# Minibinder mutations at the T40–R41 face of a PTS EIIB domain

## The site

This site posed the problem of covering greasy and charged groups that lay side by side. The target, a PTS EIIB type-1 domain-containing protein, presented arginines and aliphatic side chains on its strands, next to loops bearing threonine hydroxyls and backbone polar groups. All structures and binding effects described here were predicted by computation, and none was measured.

Target sequence: MSTRHGNRNEEEPMADIKAADIIAALGGVDNIEEVEGCITRLRVEVEDGDLVDKAALQAAGAQAVVGGGTGWQVIVGTVADNLAQDIQDEL

Starting minibinder, 93 residues: SRREFYRLFSRRGGEVLARLRDAIERGEPADVIKRIIFNFIRAMLAALPPSERGIRRALEEVFEDISLLPDNPLGIYRFLAPFIAKIQEMLRQ

Structure prediction before any mutation:
């Protein structure tokens, strides 16, 4: 039963954001120095900001991305604390 | 008081969600949707007891979040509704 509902895209927000997709978009575990959840945002420090792929973050389900250089905030909604914990568990 | 704010926030939260659903059904653009939400958040910040610093920070953060969201009225609604429930939960603790 593959995912076939509704020819997705834009019809629904991402129901589940996977920690692995966020980690990859941030440049991988070796690039992530710190992740913290704060209500609706992931607050992230990375080693090399050039490895952060904003389009990939949005494709993974982030609703907005702000920041630059080593400091980033990824707006994910109220799943932020759970997602931050999932990411921290992979570091 | 915290209890009085909880009752106000819950009532105004329900009203704003209903108003947003109606505006979305009428096809109102995202800037109208966002303005309705900004007015709601601003009113809640004005009524919030000063001691509720965590709630204040959350409301201020979502105020900024809303301005950064893509121009998608339904997506904006779906972002706000769980946030209202989250604030209610925090207030009950």
């Amino acid at each position: 039963m593959s995912t076939r509902h509704g020819n997705r895209n834009e019809e629904e927000p991402m129901a589940d954001i996977k920690a692995a997709d966020i980690i990859a978009a941030l440049g991988g575990v070796d690039n992530i120095e710190e992740v913290e959840g704060c209500i609706t945002r992931l607050r992230v420090e990375v080693e090399d900001g050039d490895l952060v792929d904003k389009a990939a973050l949005q494709a993974a389900g982030a609703q907005a991305v702000v920041g630059g250089g080593t400091g980033w905030q990824v707006i994910v909604g109220t799943v932020a604390d759970n997602l931050a914990q999932d990411i921290q568990d992979e570091l | 008081s915290r209890r009085e704010f909880y009752r106000l926030f819950s009532r105004r939260g329900g009203e704003v969600l209903a108003r947003l659903r109606d505006a979305i059904e009428r096809g109102e653009p995202a800037d109208v949707i966002k303005r309705i939400i900004f007015n709601f958040i601003r009113a809640m910040l004005a009524a919030l007891p000063p001691s509720e610093r965590g709630i204040r920070r959350a409301l201020e953060e979502v105020f900024e979040d809303i301005s950064l969201l893509p121009d998608n009225p339904l997506g904006i609604y779906r972002f706000l509704a769980p946030f209202i429930a989250k604030i209610q939960e925090m207030l009950r603790q």

The binder approached mainly through helices 3 and 4. These faced target strand residues C38, R41, R43, Q63, V66 and I75 and loop residues I39, T40, G77 and T78. Each mutant was compared with the parent sequence, meaning the best design up to that point.

## The surface around target I75

The F79Y/F83A mutant altered binder helix 4, where F79 had packed against target T40, Q63, I75 and G77, and F83 against target I39. The pair was predicted to weaken binding. Y79 kept only T40 and A83 merely grazed target T78, although binder E61 and E64 gained contacts with target I39 and R41, respectively. Lost aromatic packing probably explained the result, but the two mutations could not be separated.

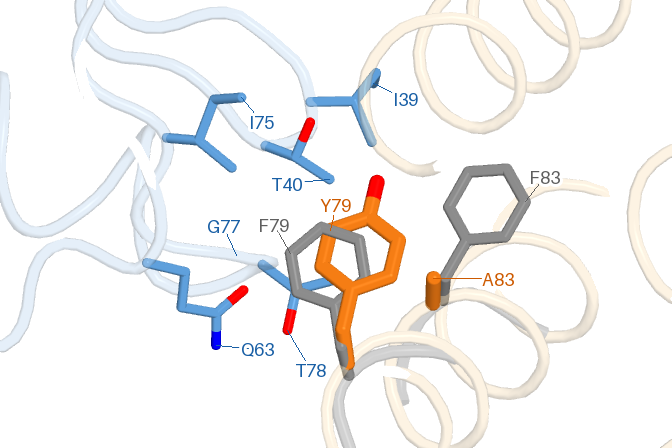
F79Y/F83A near target I39, T40, Q63, I75, G77 and T78, with old side chains gray, new ones orange and target residues blue. Throughout, dashed lines are the polar contacts of just the one model drawn; the text goes by what most predictions agree on, which may be fewer bonds.

L68M replaced a helix 3 leucine that rested on target V66 and I75. The prediction was that it would be deleterious. Methionine reached the same partners, so the contacts did not explain the loss; its more flexible chain may have cost more to hold in place.

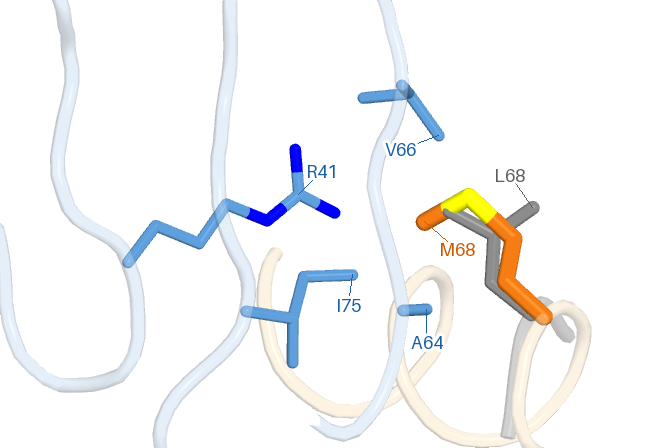
L68M with target R41, A64, V66 and I75.

F79N put a small amide in place of the binder ring covering target T40, Q63, I75 and G77. It was predicted to weaken binding severely. No reliable bound arrangement emerged, perhaps because asparagine was too short and polar to fill that space.

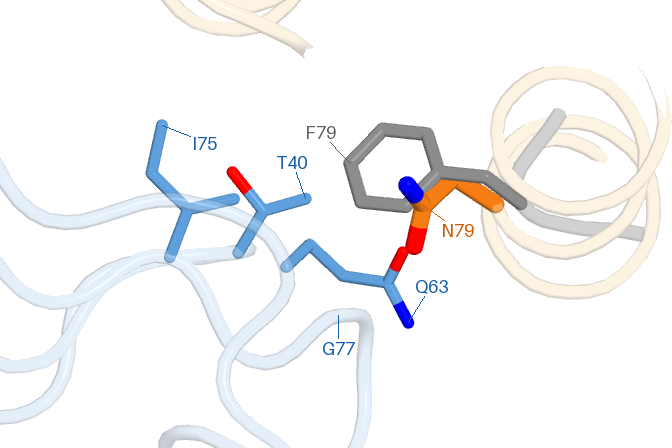
F79N with target T40, Q63, I75 and G77.

## The target segment from C38 to R43

E61H changed a helix 3 glutamate that hydrogen-bonded to target T40, including its backbone, packed against R41 and formed a salt bridge with R43. This mutation was predicted to be very harmful. Histidine only brushed target C38, I39, R41 and R43, apparently surrendering the polar bonds without supplying close packing in return.

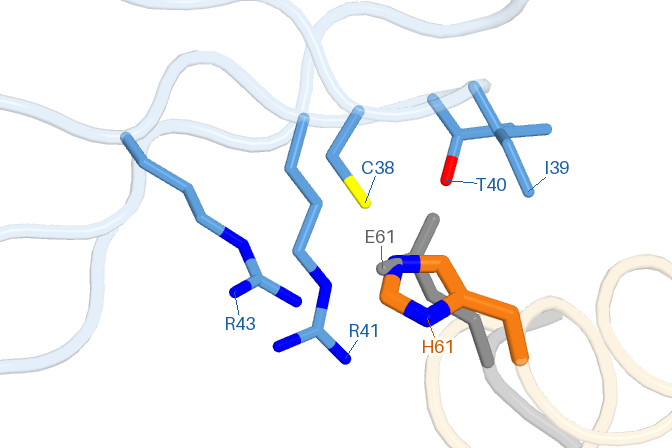
E61H with target C38, I39, T40, R41 and R43.

E61W/F83T replaced the same glutamate along with the binder phenylalanine lying on target I39. Together they were predicted to be neutral. W61 packed against target C38, I39 and R41, and T83 against T40, while binder A58 and K86 lost their contacts with target I39 and T78. The broad indole may have offset those losses, hinting that packing could substitute for polar bonds at position 61.

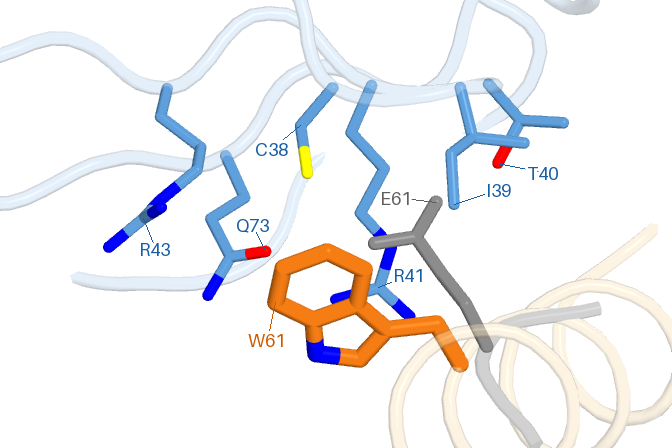
E61W with target C38, I39, T40, R41, R43 and Q73.

## Binder helices 2 to 4 and the loop at P70

F38K altered a binder helix 2 residue with no persistent target contact. It was predicted to be harmless. Lysine also stayed clear of the target, which probably explained the tolerance of so large a chemical change.

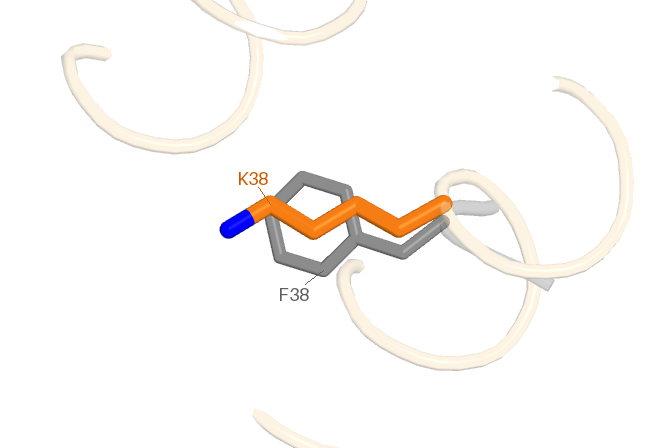
F38K, with no target residue close enough to draw.

In helix 3, D65L replaced an aspartate that hydrogen-bonded to target T40, paired with R41 and packed against I75. A large weakening of binding was predicted. The complex could not be modelled with confidence. Leucine was similar in shape but offered neither charge nor a hydrogen-bond acceptor, suggesting that the carboxylate mattered.

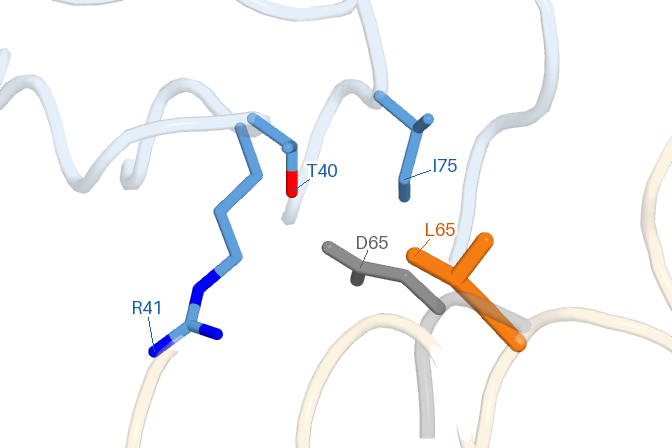
D65L with target T40, R41 and I75.

K86R exchanged the helix 4 lysine resting on target T78 for another basic residue. Its predicted effect was neutral. Arginine retained that contact, and either long, positive side chain seemed to suit this spot near target D81.

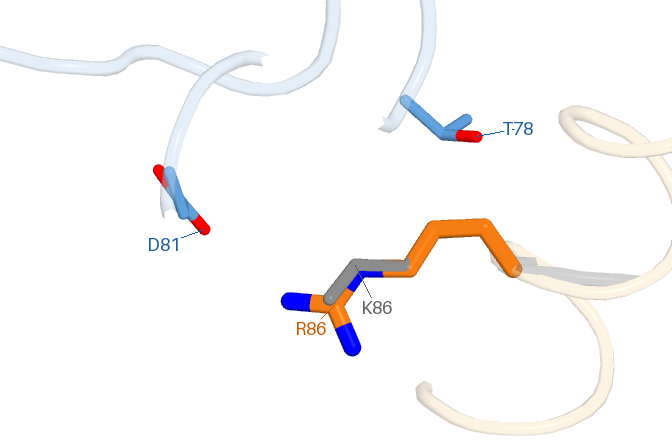
K86R with target T78 and D81, the old binder superimposed on the new pose.

P70S lay in the binder loop between helices 3 and 4, where proline only grazed target Q63. It was predicted to be strongly deleterious. Serine grazed Q63 too, and binder E61 gained packing against target C38, so the contacts offered no explanation. Proline may have held the loop in a shape that positioned the flanking helices.

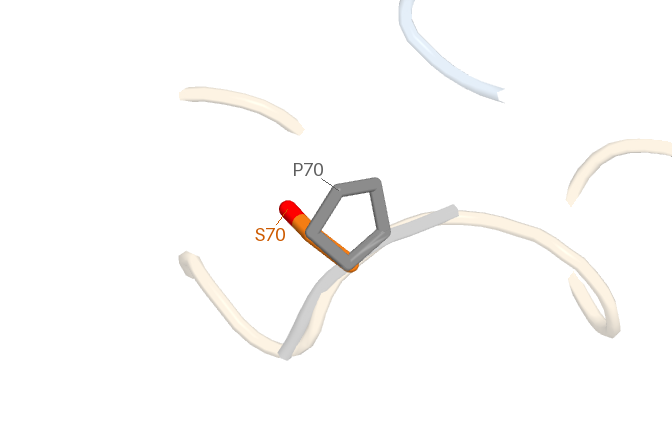
P70S, with the old binder superimposed on the new pose and no target residue close enough to draw.

F79T substituted a short, branched residue for the binder ring on target T40, Q63, I75 and G77. Binding was predicted to weaken greatly. As with asparagine, no dependable pose was found, supporting the inference that this surface needed a large nonpolar side chain.

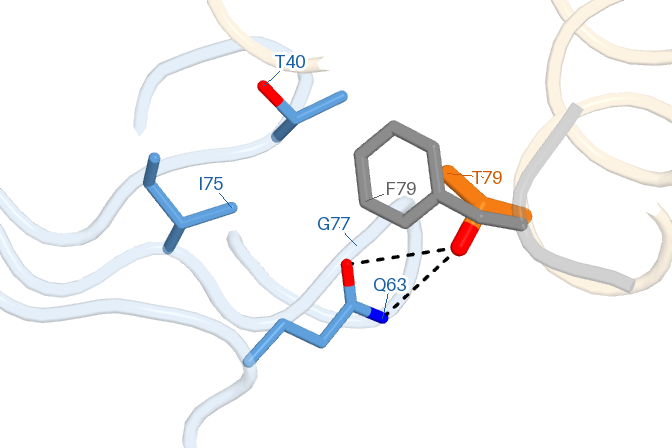
F79T with target T40, Q63, I75 and G77.

## Binder helix 3 and neighbouring helix 2

R57D reversed the charge of a helix 3 residue that had no lasting contact with the target. It was predicted to strengthen binding and was carried into the parent sequence. Aspartate made no steady contact either, leaving the gain unexplained by direct interactions. Reduced long-range repulsion from target R41 and R43 was one possibility.

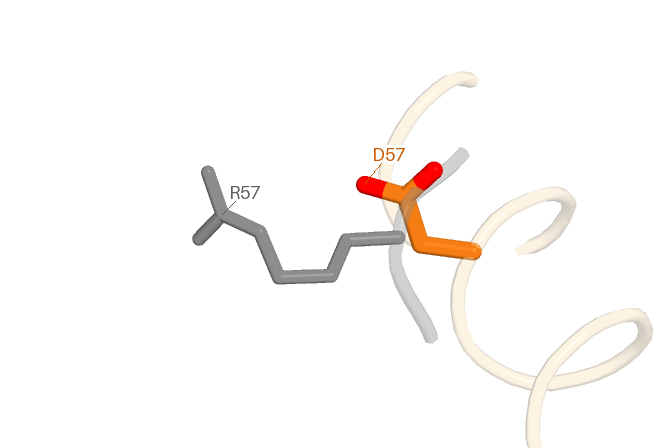
R57D, with no target residue close enough to draw.

E61Q removed the charge from the binder glutamate engaging target T40, R41 and R43. This mutation was predicted to be beneficial, and it joined R57D in the parent sequence. Glutamine lost the R43 salt bridge and the T40 backbone bond, but still hydrogen-bonded to T40, packed against R41 and added a bond to the target C38 backbone. A neutral amide may have been cheaper to withdraw from water than a carboxylate.

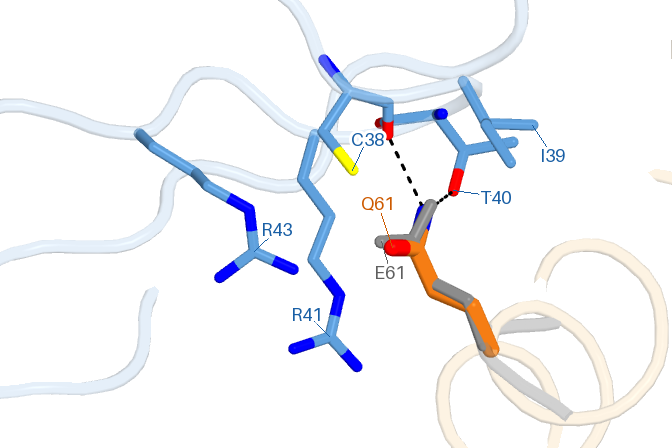
E61Q with target C38, I39, T40, R41 and R43.

I33V shortened a helix 2 side chain that lacked regular target contact. It was predicted to be neutral and was not retained. Valine likewise stayed off the interface, where the loss of one carbon presumably mattered little.

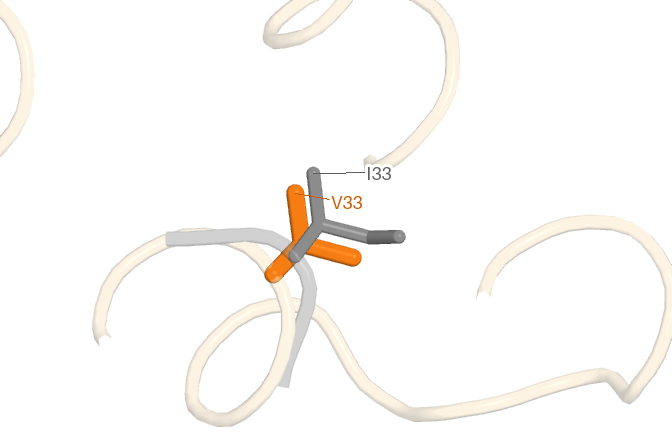
I33V, with no target residue close enough to draw.

K34R/Q61M changed a helix 2 lysine without steady target contact and the binder glutamine that bonded to target C38 and T40 and lay against R41. The combination was predicted to be helpful, so both mutations entered the parent sequence. R34 remained off the interface, whereas M61 packed against target C38, I39 and R41. Flexible nonpolar packing was the likelier source of the gain, although a contribution from R34 could not be excluded.

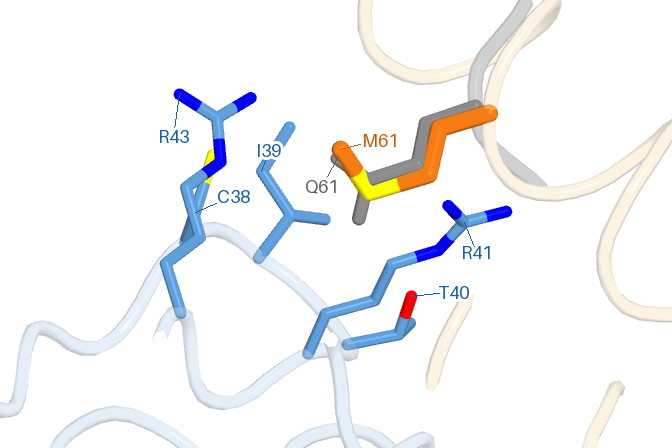
Q61M with target C38, I39, T40, R41 and R43.

## The contacts around target T40 and R41

D65T replaced the binder aspartate touching target T40, R41 and I75 with a small alcohol. It was predicted to be highly deleterious. No credible complex was obtained, even though threonine could form hydrogen bonds. Taken with D65L, this suggested a need for the charge or geometry of aspartate beside target R41.

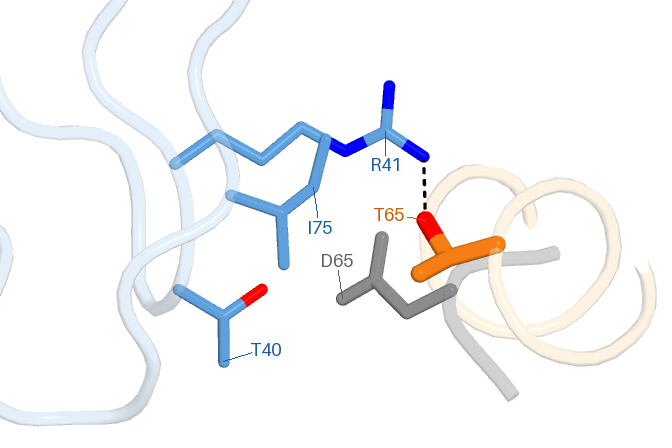
D65T with target T40, R41 and I75.

M61Q/E64R altered the binder methionine lying on target C38, I39 and R41, and the helix 3 glutamate that formed a salt bridge with R41. Weaker binding was predicted. Q61 hydrogen-bonded to target T40 and the C38 backbone and packed against I39 and R41, while R64 brought a positive charge close to R41. Repulsion was a plausible cause, but the removal of methionine may also have contributed.

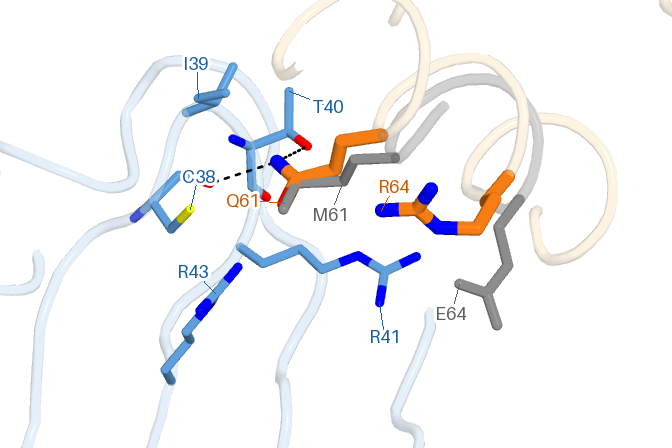
M61Q/E64R with target C38, I39, T40, R41 and R43.

M61E restored the original glutamate in place of the methionine packed against target C38, I39 and R41. This reversion was predicted to be harmful. The hydrogen bonds to target T40 and the salt bridge with R43 returned, and binder M90 regained contact with target I39. Because only position 61 changed, the comparison favored methionine over glutamate, perhaps because those polar bonds did not repay the cost of shedding water.

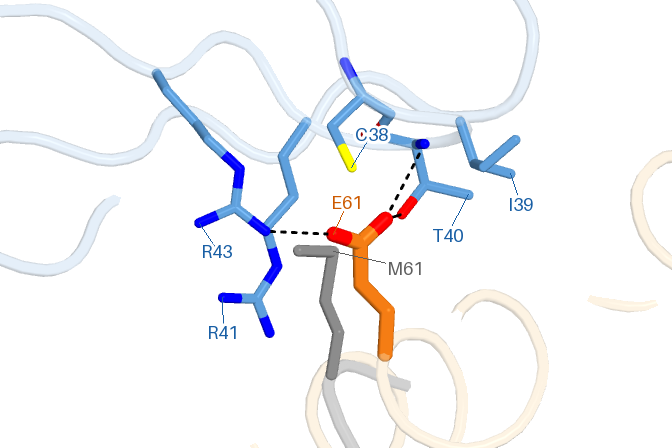
M61E with target C38, I39, T40, R41 and R43.

V62N/R78L changed a helix 3 valine that skimmed target T40 and a helix 4 arginine that skimmed target M14. The pair was predicted to weaken binding sharply. No trustworthy pose remained, which such faint original contacts did not explain. Asparagine may have disturbed packing between the binder helices, but neither mutation was tested alone.

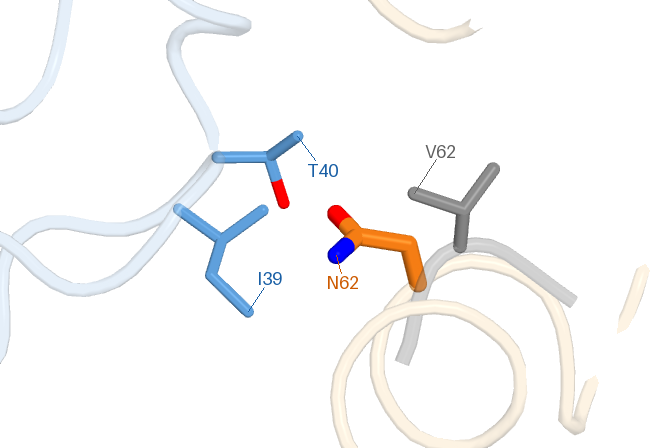
V62N with target I39 and T40, the mutant superimposed on the earlier design's pose.

## The resulting complex

The best design carried K34R/R57D/E61M relative to the start and was predicted to bind much more strongly, through a confidently modelled interface.

Final sequence: SRREFYRLFSRRGGEVLARLRDAIERGEPADVIRRIIFNFIRAMLAALPPSERGIRDALEMVFEDISLLPDNPLGIYRFLAPFIAKIQEMLRQ

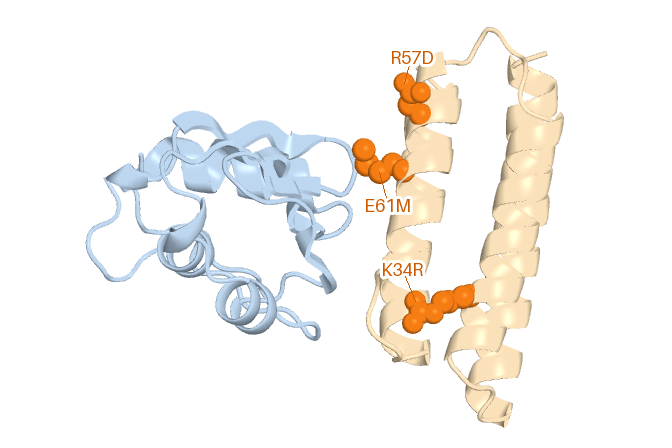
The whole final complex, with the target pale blue, the binder pale orange and side chains that differ from the start as orange spheres.

## What the target wanted from a binder

The predictions favored an aspartate at binder position 65, engaging target T40 and R41, and a phenylalanine at 79, covering target T40, Q63, I75 and G77. At 61 they favored an uncharged, flexible side chain fitted against the target C38–R41 segment: methionine and glutamine each surpassed glutamate, despite losing its salt bridge. Leucine was preferred to methionine at 68, as were proline to serine at 70 and aspartate to arginine at 57.

Around this core, binder A58 packed against target I39, E64 paired with R41, L69 met Q63 and P82 met T78. Binder K86 rested on target T78 and formed a salt bridge with D81, and arginine had also been tolerated there.

The predictions argued against small polar residues at binder position 79, leucine or threonine at 65, histidine at 61 and, less certainly, a positive charge at 64 facing target R41. They also favored caution at P70 and the V62/R78 pair, where faint contact with the target did not make substitution safe.